Refining a nanobody against ColR

Our target is ColR, a DNA-binding response regulator from Gammaproteobacteria, possibly just one domain of it: MQVADLVYDLDTLEVTREGRMLKLNPVGLKLLAVLMQKSPHVLRREILEEALWGDDCPDSDSLRSHVHQLRQVIDKPFGKPLLQTVHGVGYRLAEGRDGV

We start from this nanobody, numbered sequentially along the chain, as is the target: QVKLEESGGGLVQAGGSLRLSCAASGRTFGILVMGWFRQTPGKERELVAAIITVIGYTHYADSVKGRFTISRDNAKSTVYLQMNSLKPEDTAVYYCAAVYDTNTWDYWGPGTQVTVSS

Folding the sequences together gives this model.
């Protein structure tokens, strides 16, 4: 799976960005996989919560917390963010509208 | 904590089909990826197919692409490998494997023999 320079390779099980290997926890990997599969579409919070936890979502802050953790791994060390909050709607993984 | 058991192996003529099943039991909720490996004597195990269980995204080795199909039944914690247009070079022991919380192939089944005669 690939979105821009972010790669999730099932041959190696490696998640890389700009050739750098990234470490994700199990919830982070699920979140990433769902966002990558549907990129560049916005996924509603309810859809993401169902994918991660089914009917057993812990609370409304758990998704926000895992999105924050995922950003710290896949975006913060890099120059261009891919994980976008679409306020009032949800989240997506996509290149921004920033110029080249 | 997770146990994998393959079934559906056997002897088949070239050009034929087989369907392998892998049932997972135990703490199956935490399984991230399931896959099929195969191994012939004197060679390293090779990944044949994998599926990300939550989204159903599939991956295939080039040698089986278009002939093999991995699928899942999450309610039964089971994955399948449909093998069509079988060739003698597909003869191997097929292993089911699962990726759990360490993002490595942590769990393995005992394997099932597939033999393709010409």

Every structure and change in binding here is a computed prediction, with nothing measured in the lab.

We begin with V54→L in the binder's CDR2, where valine rests against the target's A51. Following this change, the complex shows improved predicted binding. Leucine keeps A51 and also reaches K30 and V34, so its extra length probably covers more of the target's helical surface. This design becomes the template, our best so far.

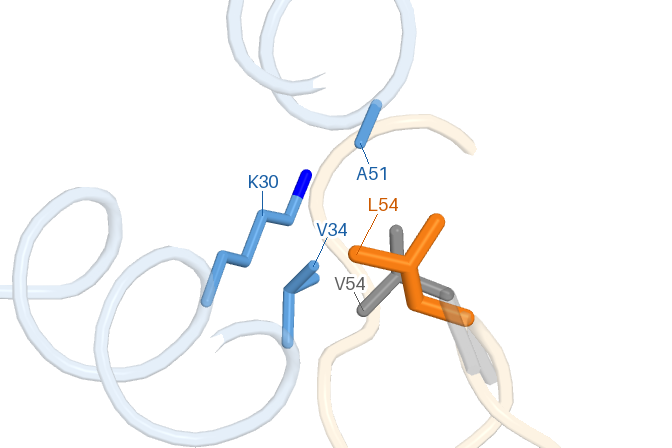
V54→L beside target K30, V34 and A51, with the old side chain gray, the new one orange and the target's residues blue. Here and below, any dashes link polar atoms that lie close in one sampled model; only those that persist from model to model count as bonds in the text.

Next is H59→N, also in CDR2. The histidine touches target L10 and D11 and hydrogen-bonds to D11. The variant is predicted to be strongly affinity-lowering, and has no reliable placement on the target. Asparagine can form hydrogen bonds too, but may lack the ring's reach and surface. We keep histidine.

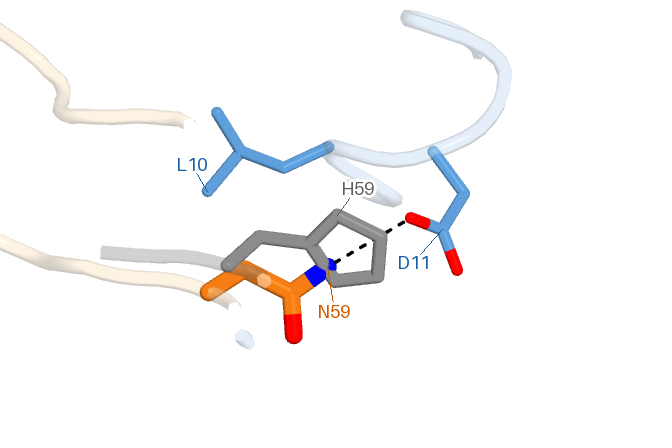
H59→N with target L10 and D11.

Now take Y57→K. In the template, this CDR2 tyrosine lies against target M1 and L10 and hydrogen-bonds to the M1 backbone. We class the change as sharply reducing predicted affinity, and set it aside. The binding arrangement becomes uncertain, perhaps because a flexible, charged chain replaces a ring's broad cover of two hydrophobic residues.

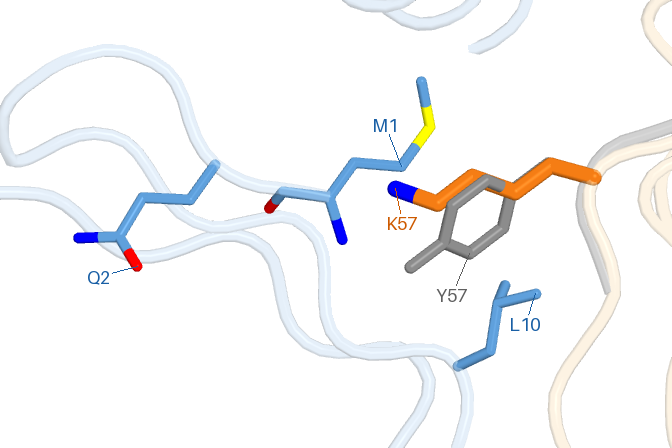
Y57→K, laid onto the earlier design's pose, with target M1, Q2 and L10.

With I55→L, we alter a CDR2 residue that contacts target M1, A33, V34 and Q37 and makes a backbone hydrogen bond to Q37. Predicted binding drops steeply, and no trustworthy pose emerges. Leucine is the same size but branches farther from the backbone, so shape seems to matter here. Isoleucine stays.

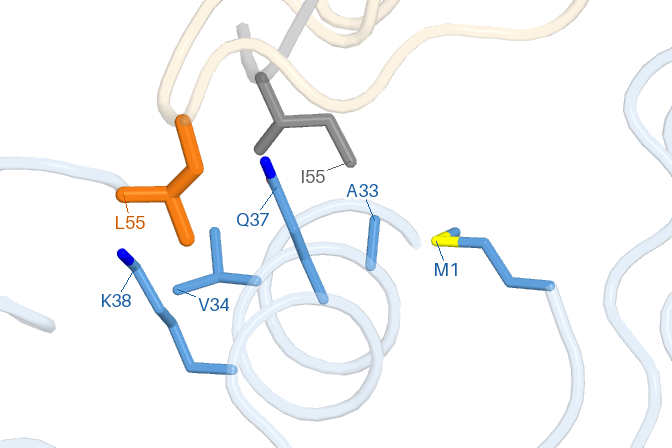
I55→L among target M1, A33, V34, Q37 and K38.

We move to CDR1 for V33→I, where the binder's valine only grazes target Y8, L10 and L13. After this change, modelled binding is badly impaired and the pose is in doubt. Such light contacts hardly explain that, though there may be no room for another carbon. We retain valine.

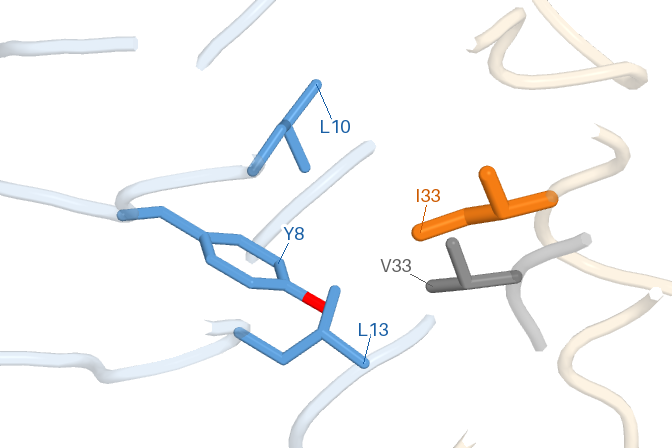
V33→I near target Y8, L10 and L13.

The next step, Y57→L, returns to the tyrosine that covers target M1 and L10 and bonds to the M1 backbone. This variant comes out as strongly affinity-lowering in the prediction, without a dependable pose, and is discarded. Leucine is hydrophobic but has neither ring nor hydroxyl, which suggests that hydrophobicity alone is insufficient.

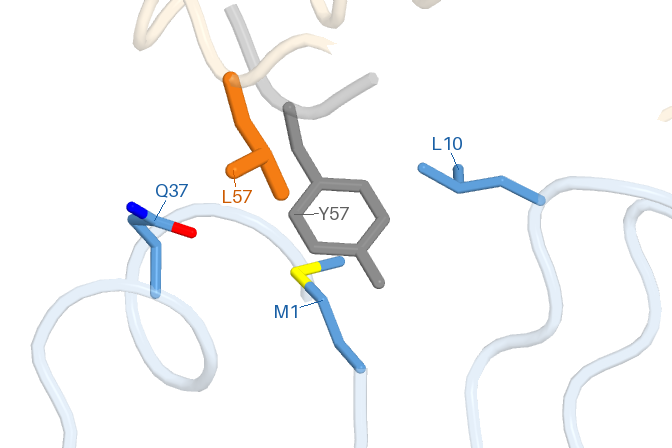
Y57→L with target M1, L10 and Q37.

In CDR3, V99→I enlarges a valine that sits against target L13. The verdict is a large loss of predicted affinity, and the binder's position cannot be settled. The chemistry is nearly identical, so I would suspect a tight fit that the added carbon disturbs. The template keeps valine.

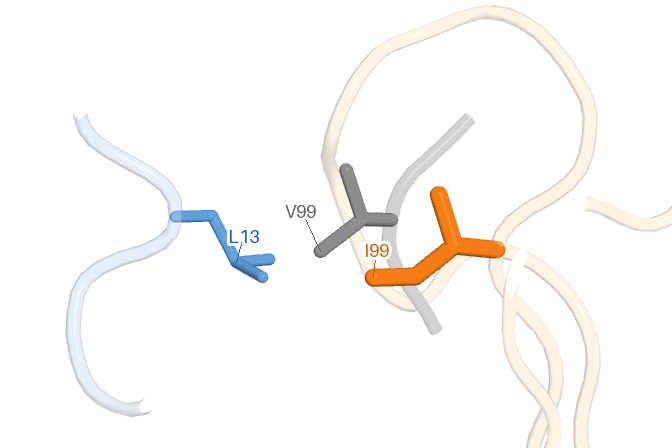
V99→I next to target L13.

Nearby, D101→I replaces a CDR3 aspartate that just brushes target P26. Computed binding falls a long way, so aspartate stays. Isoleucine actually makes fuller contact with P26, so the contacts do not explain the loss. Aspartate may help shape the loop or suit a position exposed to water.

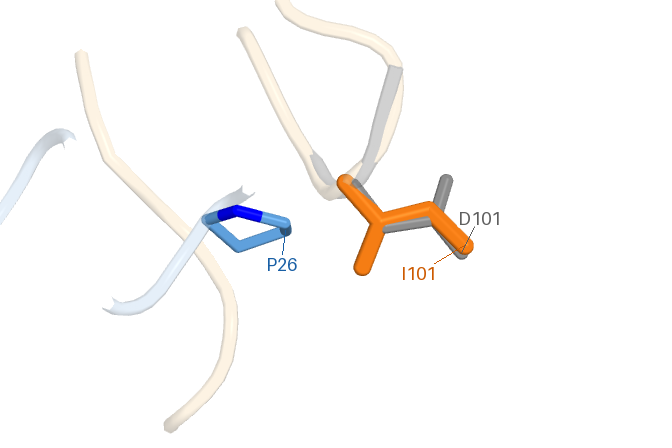
D101→I next to target P26.

Now consider Y57→F, which removes only the hydroxyl from the tyrosine lying on target M1 and L10. Following this change, predicted binding is impaired, though less than with lysine or leucine. Phenylalanine holds both contacts but loses the hydrogen bond to the M1 backbone. The ring probably does much of the work, with the hydroxyl adding to it, and we keep tyrosine.

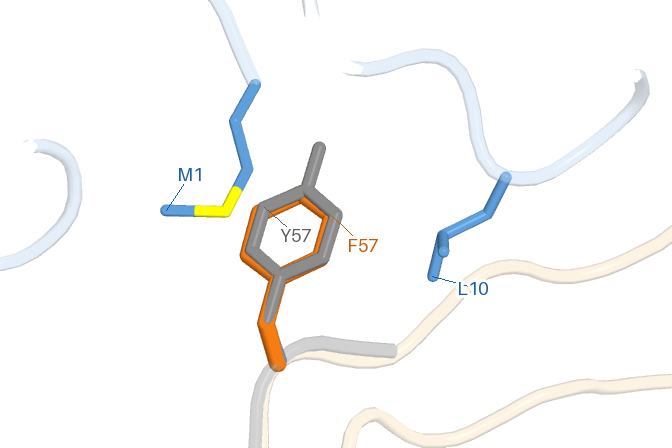
Y57→F with target M1 and L10.

W105→E swaps out a CDR3 tryptophan that leans on target L13. The variant is expected to lower affinity severely, and it yields no credible pose. A smaller, charged side chain is probably a poor partner for leucine, and the tryptophan may also support its own loop. It remains in the template.

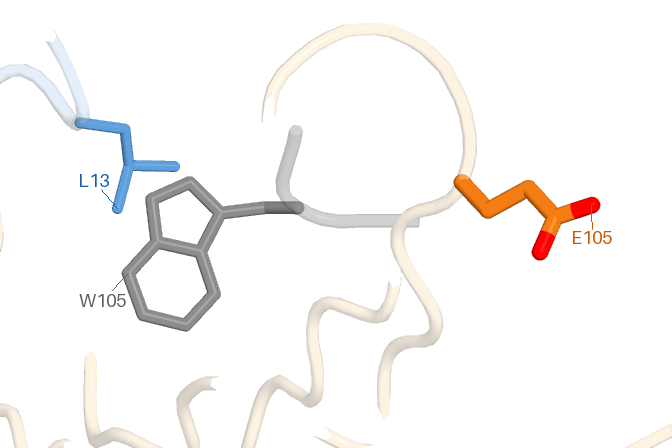
W105→E, laid onto the earlier design's pose, beside target L13.

Back in CDR1, L32→Y changes a leucine nestled against target P26 and K30. We class this as a major reduction in predicted affinity, with the docking left unresolved. A long, rigid ring may fit this stretch of helix poorly, and we stay with leucine.

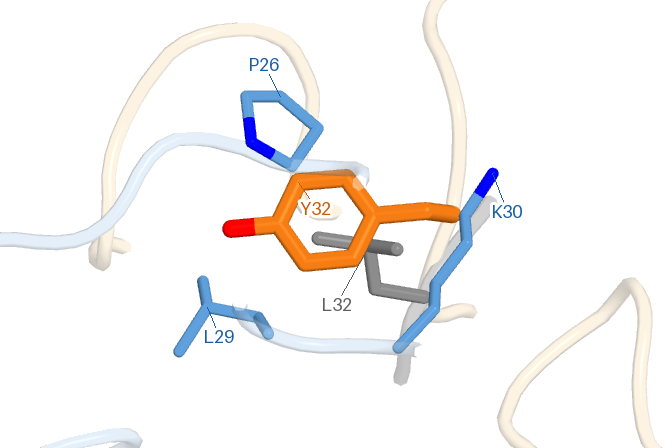
L32→Y with target P26, L29 and K30.

I52→V shortens a CDR2 isoleucine that meets target Y8, L10 and A33. Modelled binding drops heavily, and there is no pose we can rely on. Removing a carbon plausibly leaves a gap in this hydrophobic cluster, so isoleucine is kept.

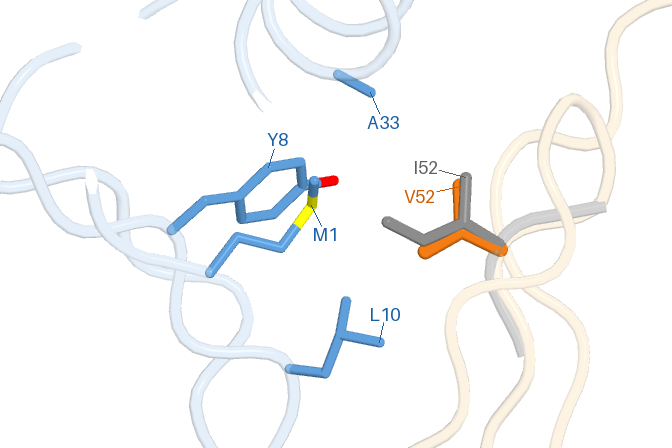
I52→V, laid onto the earlier design's pose, with target M1, Y8, L10 and A33.

Then comes T102→V in CDR3, where threonine has no consistent contact with the target. With this change, the complex shows better predicted binding. Valine settles against target N25, P26 and L29, although binder I52 loses target A33 and binder N103 loses target L29. Trading a hydroxyl for a methyl preserves the shape and probably suits this largely nonpolar patch. The template now carries V54→L/T102→V.

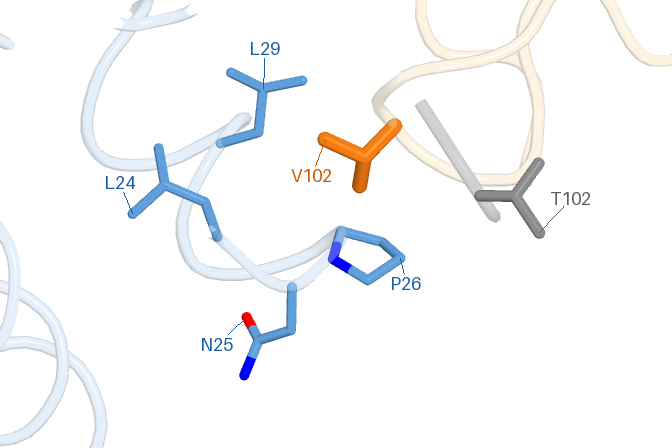
T102→V, with the old binder laid onto the new pose, beside target L24, N25, P26 and L29.

On that template, L32→F again replaces the leucine touching target P26 and K30. The variant is predicted to be affinity-lowering. Phenylalanine reaches target Y8, L29, K30 and A33 but gives up P26, while binder V33, L54 and V102 lose target L10, K30 and N25, respectively. The ring seems to gain its contacts by displacing its neighbors. Neither aromatic improves on leucine, which stays.

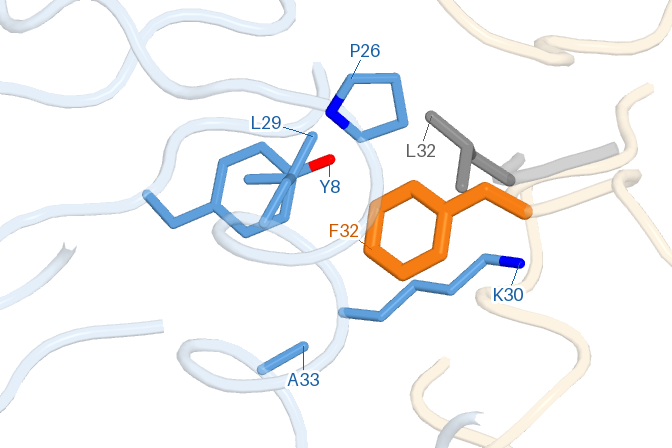
L32→F with target Y8, P26, L29, K30 and A33.

Y100→G removes a CDR3 side chain that only skims target P26. The result is a large fall in predicted affinity, and we keep tyrosine. Glycine makes no lasting contact. Binder D101 and N103 gain target P26 and L29, but binder L32, V33 and I52 lose target P26, L10 and Y8. That scattered shift suggests tyrosine braces the loops, which flexible glycine would struggle to do.

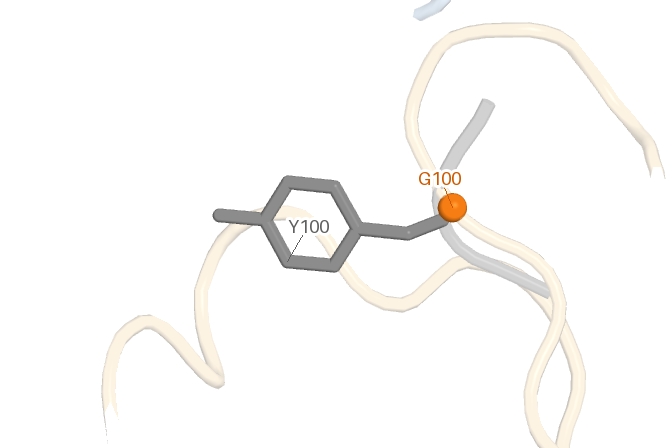
Y100→G, with no target residue close enough to be drawn.

With N103→I, we replace a CDR3 asparagine that hydrogen-bonds to the backbone of target L13. Expected binding drops sharply. Isoleucine's side chain cannot make that bond and hardly reaches L13, so the likely cost is a polar anchor lost with little in return. Asparagine remains.

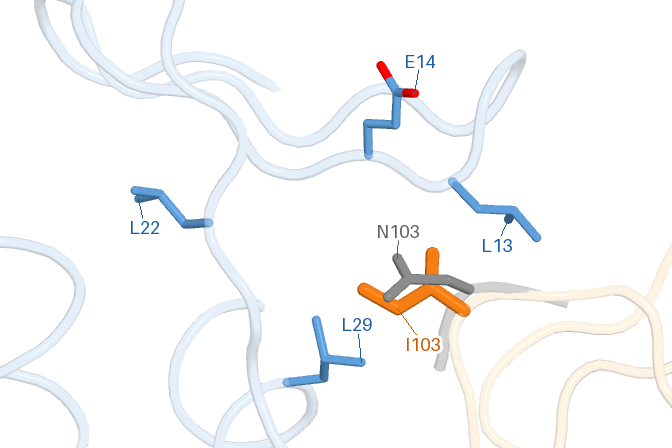
N103→I with target L13, E14, L22 and L29.

L54→H revisits the CDR2 leucine that spans target K30, V34 and A51. Following this change, predicted binding improves. Histidine lets go of V34 and A51, but lies against K30 and hydrogen-bonds to its backbone, while binder I52 regains target A33. Both replacements at this position reach K30, and the directional bond probably outweighs the lost hydrophobic contacts. Histidine joins V102 in the template.

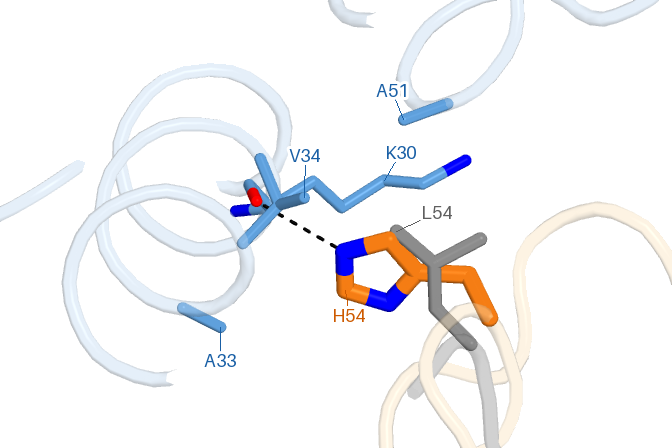
L54→H with target K30, A33, V34 and A51.

We try V33→I on this template, where the binder's valine now sits firmly against target L10. The variant is predicted to lower affinity greatly. Isoleucine only brushes target Y8, L10 and L13. Binder N103 gains contact with target L13 and L29, but binder I52 loses target Y8, V102 loses N25, and H54 loses its bond to K30. As before, the extra bulk may unseat the binder, and valine stays.

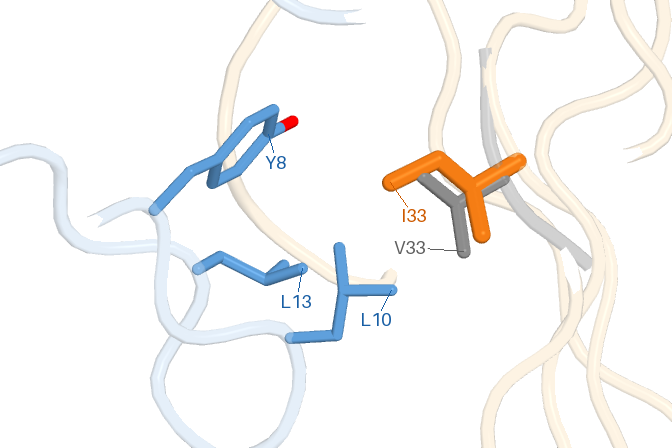
V33→I near target Y8, L10 and L13.

V102→G strips away the CDR3 side chain resting on target N25, P26 and L29. We class it as reducing predicted affinity, and keep valine. Glycine makes only faint contact with P26 and L29. Binder V33 and I52 also lose target L10 and Y8, and binder N103 loses its bond to the L13 backbone. Taken with threonine, this suggests that a nonpolar side chain here helps steady the wider interface.

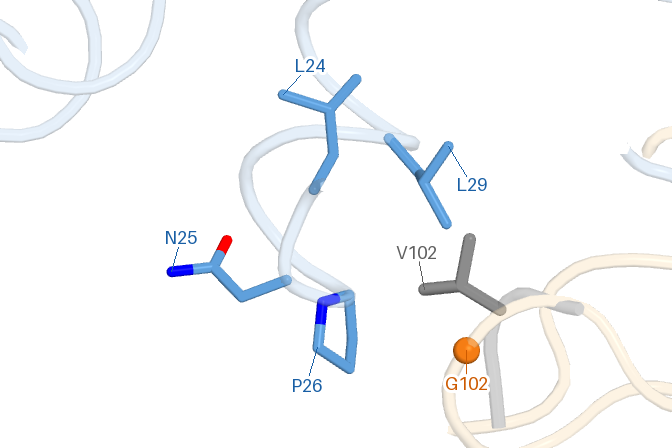
V102→G with target L24, N25, P26 and L29.

The best design overall carries V54→H/T102→V. It has a confidently modelled interface and is predicted to bind far better than the starting nanobody: QVKLEESGGGLVQAGGSLRLSCAASGRTFGILVMGWFRQTPGKERELVAAIITHIGYTHYADSVKGRFTISRDNAKSTVYLQMNSLKPEDTAVYYCAAVYDVNTWDYWGPGTQVTVSS

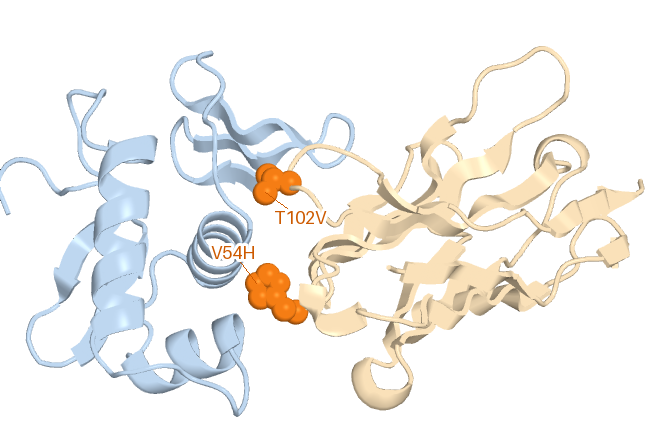
The whole final complex, with the target pale blue, the binder pale orange and the side chains that differ from the start as orange spheres.

So what does ColR want from a binder? The predictions favor closely fitted hydrophobic side chains: binder L32 against target P26 and K30, V33 against L10, I52 against Y8, L10 and A33, and I55 against A33, V34 and Q37. In CDR3, they favor V99 and W105 on target L13, and a compact, nonpolar V102 on target N25, P26 and L29. Binder F29 also meets target W53, though it is never varied.

They also favor well-placed hydrogen bonds, from binder H54 to the target's K30 backbone, H59 to D11, N103 to the L13 backbone, and the I55 backbone to Q37. Binder position 57 does best as tyrosine, covering target M1 and L10, although its bond to M1 is not seen in the final model. Binder Y100 and D101 appear worth keeping despite their light contact.

The predictions argue against aromatic rings at binder position 32, lysine at 57, glutamate at 105, glycine at 100 or 102, and isoleucine at 101 or 103. Even conservative swaps at 33, 52, 55 and 99 carry large predicted costs. The modelled gains come instead from positions that start with little or no contact, where a new side chain can reach the nearby helix while leaving most of the fit intact.